User: The target is NADPH-dependent diflavin oxidoreductase 1 (ATR3) from Arabidopsis thaliana.

Target sequence: KPDCFLKMTRNEVLTKAESTKDVRHFEFQFVSSTIEYEVGDVVELLPSQNSSVVDAFIERCGLDPESFITVGPRETENSSFSEEMITQIPIKLKTFVELTMDVTSASPRRYFFEIMSFYATAEHEKERLQYFASPEGRDDLYNYNQKERRSILEVLEDFPSVQIPFDWLVQLVPPLKPRAFSISSSPLAHPAAVHLTVSIVSWITPYKRTRKGLCSSWLASLAPEQEVNIPVWFHKGSLPAPSQSLP

Starting nanobody: QVQLQESGGGLVQPGGSLRLSCAASGFTFEDYAMHWVRQAPGEGREWVSDISYSGGRTYYADSVKGRFTIARDNVKNTLYLLMDSLKSDDTAVYYCAKEGDYWDSPYGMDVWGQGTQVTVSS

Predicted structure:
């Protein structure tokens, strides 16, 4: 549950056009309610994932984006004698994926490859997945997966015979997490506003693919005064912050 | 609590050598790739090298290839950077970093050490 929502009011490039770095100044204002914060505090923002990538993931997994699912414990039937019926609100599968499963900016772990091997029907795919999951294949897995920053969708596309049940995908896909930024504004100077200075994360993989950080690139793509309400959480400053002088 | 502590930096003349160490604790060291990243005065951070889980795959920035060697000891939970043929351009704070699962971290790392200063000067 977010503390509140922000909307962007300014997106300014701070670096020169010829620079290899992209650093932005962002300004936000509170939507409806205001949270008190101090200089040097941290805000976490939940990024939005590219809808076409989410759609491609759902299609690749053979799932219906418009179906409804319920999320709850499957293991606790044994607590029935003192258990109330847990009321679970159905949610569309696509909405669940968009909000909770990081299909765009995280690489799968080694265990995902092990589970894939159980669901591979092509023998050469099963053998390669078993190799990646083995101690002998760990360094080659690093080169294939983590060094290339392959997403779960990219891995699944390389192993087309694999069809993993949704229950496994929920457990194995890294959760979509908010990203933390140091607040650069003072509430005394800018009441009801939050300012951030953000480096846009980007790099080139060994096979010359461009990869971008999800949250920083999403923020860079937003137009000021759009009707995008960003869920946020505030925390006391615990990140390495540039602010050192106090009075 | 995941912690990384670099050591072994110092002042060295051009052409000299240094060995940096990074002691790791609070996580299963052999399950993660490890990185060296440096930051020269007035510059942004520059990725230097990384090493796979068992050490069988190593990667280097073009600027250090052939001169630097990354290594790890999974028994001692220690990462190393052996620096030879040092140049003045190698002057920087050198950071040890643990690979993370999410790409939004700087260079894809989720935990960084405090850094160790390397100065190459005559």
């Amino acid at each position: 549950k977010p503390d509140c929502f922000l909307k962007m009011t300014r997106n300014e490039v701070l670096t020169k056009a010829e620079s290899t770095k992209d650093v932005r100044h962002f300004e936000f204002q509170f939507v409806s309610s205001t949270i008190e914060y101090e200089v040097g505090d941290v805000v976490e923002l939940l990024p939005s994932q590219n809808s076409s990538v989410v759609d491609a993931f759902i299609e690749r997994c053979g799932l219906d984006p418009e179906s409804f699912i319920t999320v709850g414990p499957r293991e606790t039937e044994n607590s029935s004698f003192s258990e109330e019926m847990i009321t679970q609100i159905p949610i569309k599968l696509k909405t669940f994926v968009e909000l909770t499963m990081d299909v765009t900016s995280a690489s799968p772990r080694r265990y995902f490859f092990e589970i894939m091997s159980f669901y591979a029907t092509a023998e050469h795919e099963k053998e390669r997945l078993q190799y990646f999951a083995s101690p002998e294949g760990r360094d080659d897995l690093y080169n294939y997966n983590q060094k290339e920053r392959r997403s779960i969708l990219e891995v699944l596309e390389d192993f087309p015979s694999v069809q993993i049940p949704f229950d496994w995908l929920v457990q194995l896909v890294p959760p979509l997490k908010p990203r933390a930024f140091s607040i650069s504004s003072s509430p005394l100077a800018h009441p009801a506003a939050v300012h951030l200075t953000v480096s846009i994360v980007s790099w080139i993989t060994p096979y010359k693919r461009t990869r971008k950080g999800l949250c920083s690139s999403w923020l860079a793509s937003l137009a000021p005064e759009q009707e995008v309400n960003i869920p946020v959480w505030f925390h006391k400053g615990s990140l390495p912050a540039p602010s050192q002088s106090l009075p | 609590q995941v912690q990384l502590q670099e050591s072994g930096g110092g002042l060295v003349q051009p052409g000299g050598s240094l060995r940096l160490s990074c002691a790791a604790s609070g996580f299963t060291f052999e399950d993660y790739a490890m990185h060296w990243v440096r930051q020269a005065p007035g510059e942004g951070r520059e990725w230097v090298s990384d090493i796979s889980y068992s050490g069988g795959r190593t990667y280097y920035a073009d600027s250090v290839k052939g001169r630097f060697t990354i290594a790890r000891d999974n028994v001692k939970n220690t990462l190393y950077l052996l620096m030879d043929s040092l140049k003045s351009d190698d002057t920087a704070v050198y950071y040890c970093a643990k690979e993370g699962d999410y790409w939004d971290s700087p260079y894809g790392m989720d935990v960084w050490g405090q850094g160790t200063q390397v100065t190459v000067s005559s």

All structures and changes in binding here are computed predictions, unconfirmed by measurement.

The first trial puts tryptophan in place of the binder's Tyr53, phenylalanine in place of Met109 and serine in place of Val111. What happens?

Model: Tyr53, in CDR2, contacts target Arg138, Asp139 and Tyr142, while the other two, in CDR3, lack steady contacts. Predicted binding is weaker, so the starting design remains the parent. Trp53 lies against target Leu141, Tyr142 and Gln146 and the pose shifts, perhaps to accommodate the larger ring.

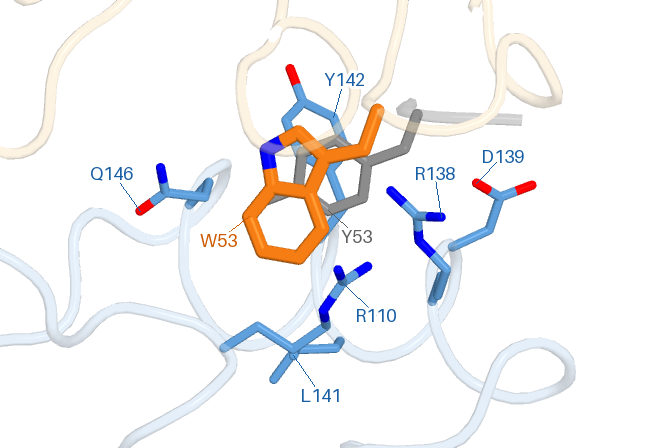
Tryptophan in place of Tyr53 near target Arg138, Asp139 and Tyr142, with the old side chain gray, the new orange and the target blue. Throughout, dashed lines are the polar contacts of just the one model drawn; the text goes by what most predictions agree on, which may be fewer bonds.

User: What about tryptophan in place of both Gly55 and Asp104?

Model: Gly55 grazes target Asp139. Asp104, in CDR3, forms a salt bridge with target Arg179 and hydrogen bonds to the backbone of Leu214 and Cys215. The predicted loss is large, and no reliable pose emerges. Losing the carboxylate is a plausible cause, though either bulky ring could interfere.

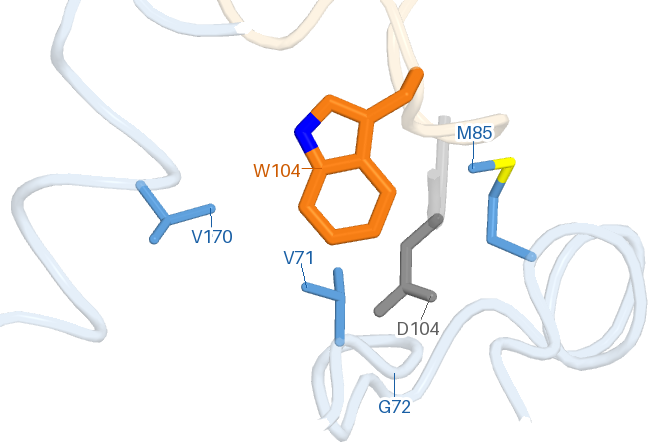
Tryptophan in place of Asp104, with the old binder overlaid on the new pose near target Val71, Met85 and Val170.

User: And tyrosine in place of Asp31, again with Phe109 and Ser111?

Model: Asp31, in CDR1, only brushes target Arg138. The combination is predicted to be neutral and is not kept. Tyrosine makes the same marginal contact, and the other two still have no steady partner.

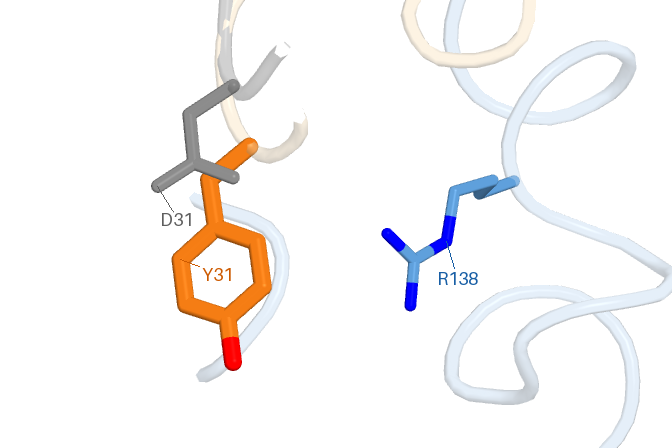
Tyrosine in place of Asp31 beside target Arg138.

User: How about asparagine in place of Ser54 and tryptophan in place of Tyr102?

Model: Ser54's backbone hydrogen-bonds to target Asp139. Tyr102 nestles among target Asp102, Ala106, Pro174, Pro175 and Lys177, bonding to Pro175's backbone. Predicted binding is far weaker, and the binder cannot be placed with confidence. Tryptophan may not fit the tyrosine's niche, but the mutations are not separated.

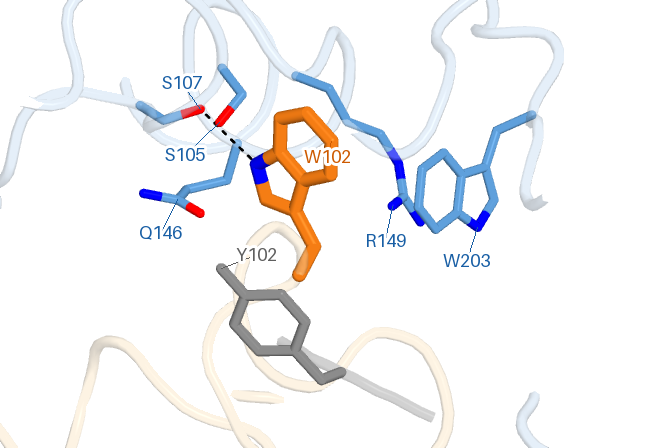
Tryptophan in place of Tyr102, with the old binder overlaid on the new pose near target Ser107, Arg149 and Trp203.

User: What if aspartate in place of Gly108 accompanies Phe109 and Ser111?

Model: Gly108 just reaches target Arg149. The predicted effect is positive, and all three mutations enter the parent. None makes a steady contact, but binder Trp103 now meets target Arg211, and binder Pro106 meets target Trp203. CDR3 may settle differently, although no mutation is tested alone.

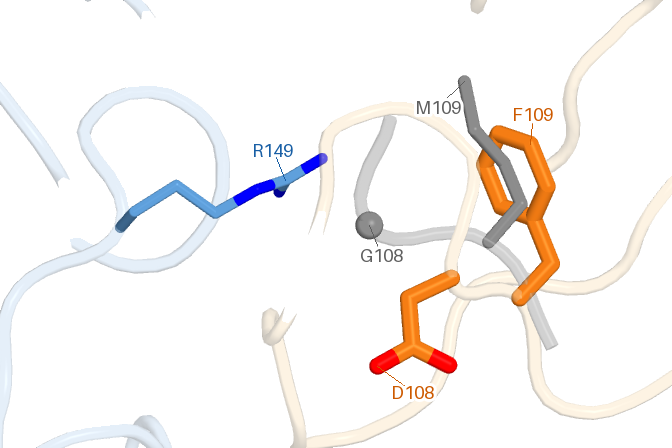
Phenylalanine in place of Met109 and aspartate in place of Gly108, with target Arg149.

User: What follows from arginine in place of Lys98, threonine in place of Ser105 and leucine in place of Asp108?

Model: Of these CDR3 residues, only Ser105 has a steady contact, with target Val201. The set is predicted to be deleterious. Thr105 skims target Arg179, Leu108 skims target Arg149, and binder Pro106 leaves target Trp203, which suggests a less favorable loop arrangement.

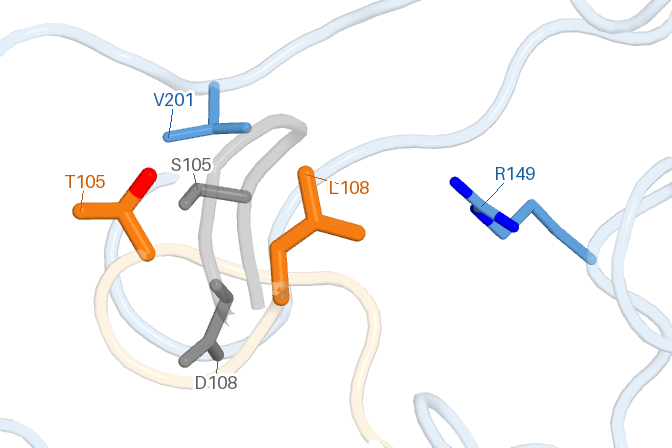
Threonine in place of Ser105 and leucine in place of Asp108, with the old binder overlaid on the new pose near target Arg149 and Val201.

User: And tyrosine in place of Asp50, with lysine in place of Arg57?

Model: Both form salt bridges from CDR2, Asp50 to target Lys147 and Arg57 to target Asp140. There is a large predicted loss. Tyr50 keeps a hydrogen bond to target Tyr142, but both bridges disappear, and binder Ala33 and Ser52 lose their packing against that ring. Lost charge pairing and crowding may both contribute.

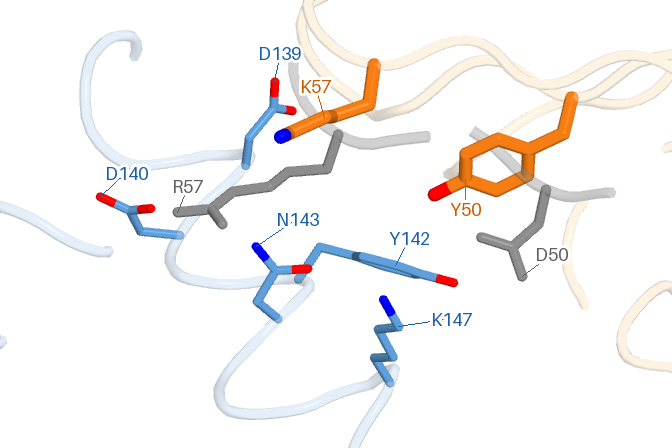
Tyrosine in place of Asp50 and lysine in place of Arg57, near target Asp140, Tyr142 and Lys147.

User: Suppose arginine in place of Lys98 comes with asparagine in place of Asp101?

Model: Lys98 has no steady partner, while Asp101 forms a salt bridge with target Arg109 and a backbone hydrogen bond with target Ser107. Predicted binding is stronger, and both mutations carry forward. Asn101 gives up the bridge but adds packing against Ser107 and another bond to its backbone. An amide can donate a hydrogen bond where a carboxylate cannot, which may explain the gain.

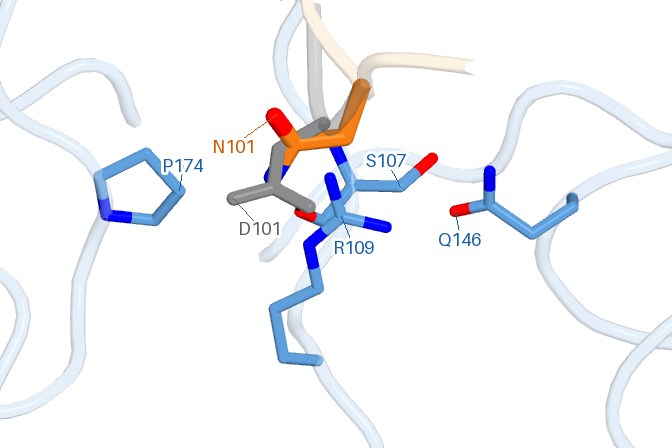
Asparagine in place of Asp101 beside target Ser107 and Arg109.

User: What about serine in place of Ala33, aspartate in place of Asn101 and threonine in place of Ser105?

Model: Ala33 rests on target Tyr142, Asn101 holds target Ser107, and Ser105 grazes target Val201 and Trp203. The predicted effect is strongly negative. Ser33 still meets Tyr142, Thr105 reaches target Ser243, and Asp101 regains its salt bridge but loses the extra Ser107 bond. That trade may be costly, as may a polar hydroxyl against Tyr142.

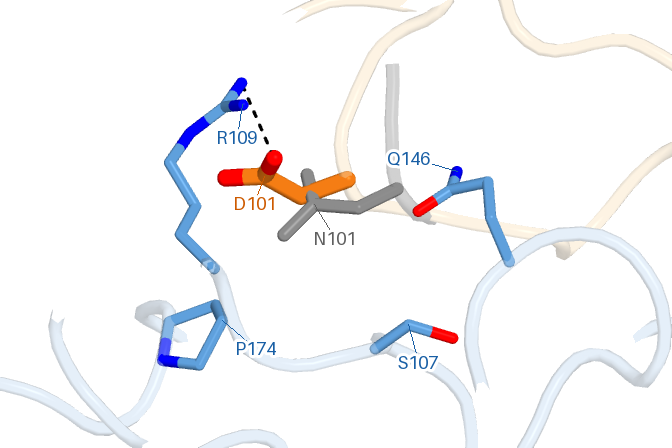
Aspartate in place of Asn101 beside target Ser107 and Arg109.

User: How does phenylalanine in place of Pro106 fare?

Model: Pro106 lies against target Trp203, and its backbone bonds to target Arg149. A slight predicted gain makes this the parent. Both contacts persist, and the aromatic ring perhaps covers Trp203 a little better.

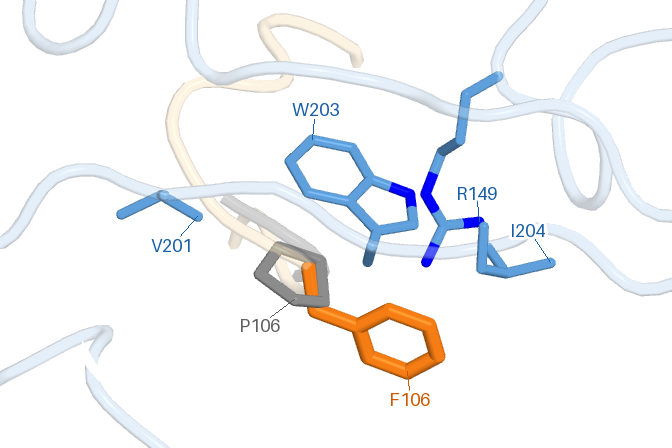
Phenylalanine in place of Pro106 near target Arg149 and Trp203.

User: And tyrosine in place of Glu30, with glutamine in place of Tyr59?

Model: Glu30 brushes target Arg138, and Tyr59 leans on target Lys147. Predicted binding is about the same, so the parent stays. Tyr30 packs against Arg138, while Gln59 and binder Asp50 lose their hold on Lys147. These changes may cancel.

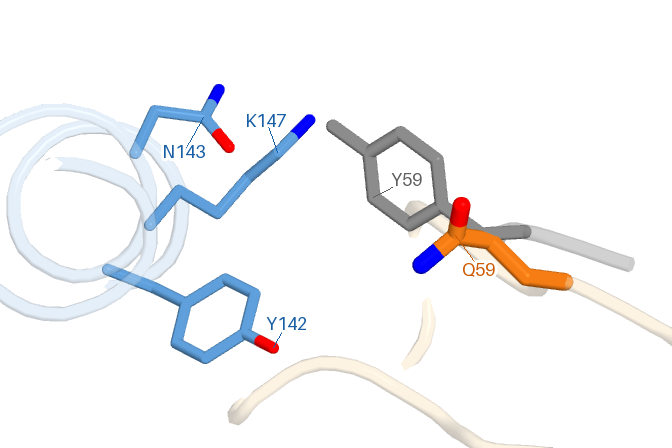
Glutamine in place of Tyr59 near target Tyr142, Asn143 and Lys147.

User: What does threonine in place of Ser105 do alone?

Model: Ser105 lightly touches target Val201, Trp203 and Gln244. The mutation is predicted to be neutral and is dropped. Threonine stays at the edge of Val201 and Trp203, so the earlier losses involving it probably owe more to the accompanying mutations.

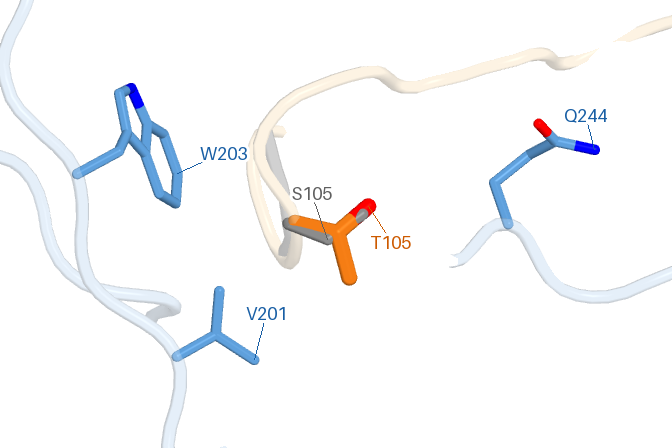
Threonine in place of Ser105 near target Val201, Trp203 and Gln244.

User: What about lysine in place of Arg98 and proline in place of Phe106?

Model: Arg98 has no steady contact, and Phe106 engages target Arg149 and Trp203. The predicted effect is negligible, leaving the parent unchanged. Proline keeps both contacts. This suggests that phenylalanine's advantage is marginal, and that Asn101 matters more than Arg98.

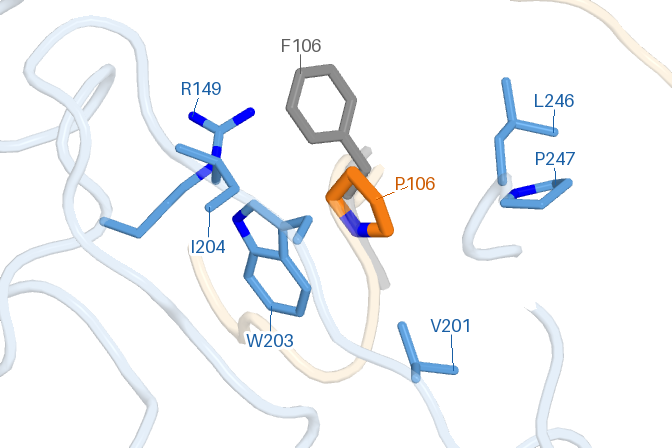
Proline in place of Phe106 near target Arg149 and Trp203.

User: And glutamate in place of Asp50?

Model: Asp50 pairs with target Lys147. Predicted binding is essentially unchanged, and aspartate stays. Glutamate keeps the salt bridge and adds a hydrogen bond to target Tyr142, so charge seems more important here than length.

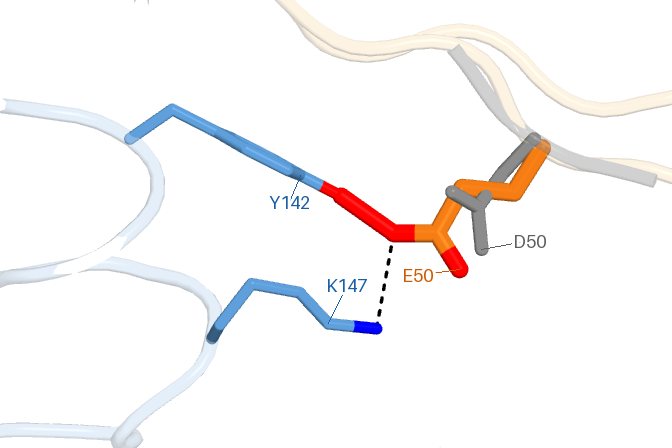
Glutamate in place of Asp50 beside target Tyr142 and Lys147.

User: Which design is best overall, and what does this target want?

Model: The best carries Arg98, Asn101, Phe106, Asp108, Phe109 and Ser111, and its predicted binding is far stronger than the starting design's.

Final sequence: QVQLQESGGGLVQPGGSLRLSCAASGFTFEDYAMHWVRQAPGEGREWVSDISYSGGRTYYADSVKGRFTIARDNVKNTLYLLMDSLKSDDTAVYYCAREGNYWDSFYDFDSWGQGTQVTVSS

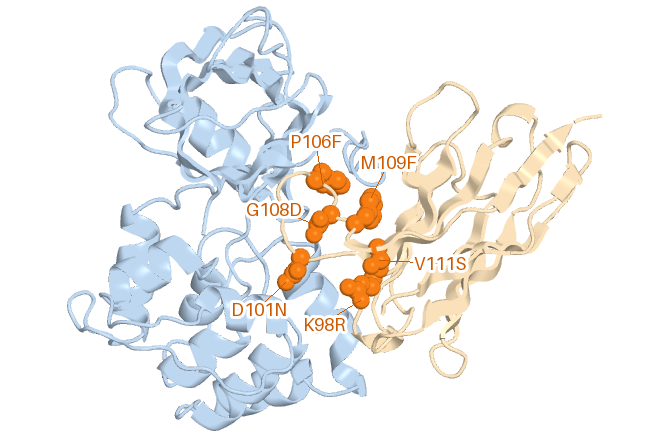
The final complex, with the target pale blue, the binder pale orange and the mutated side chains as orange spheres.

In CDR3, the predictions favor an amide at 101 for target Ser107, tyrosine at 102 beside target Pro174 and Pro175, and a carboxylate at 104 for target Arg179. Binder Trp103, never varied, and a nonpolar ring at 106 cover target Trp203. Asp108, Phe109 and Ser111 are favored as a group.

In the other loops, they favor an acid at 50 for target Lys147, with a small alanine at 33 and tyrosine at 53 against target Tyr142, while binder Ser52, Ser54 and Gly56 hydrogen-bond to target Asp139. They argue against tryptophan at 53, 55, 102 or 104, tyrosine at 50 and a return to aspartate at 101, although each warning comes from a trial with several mutations.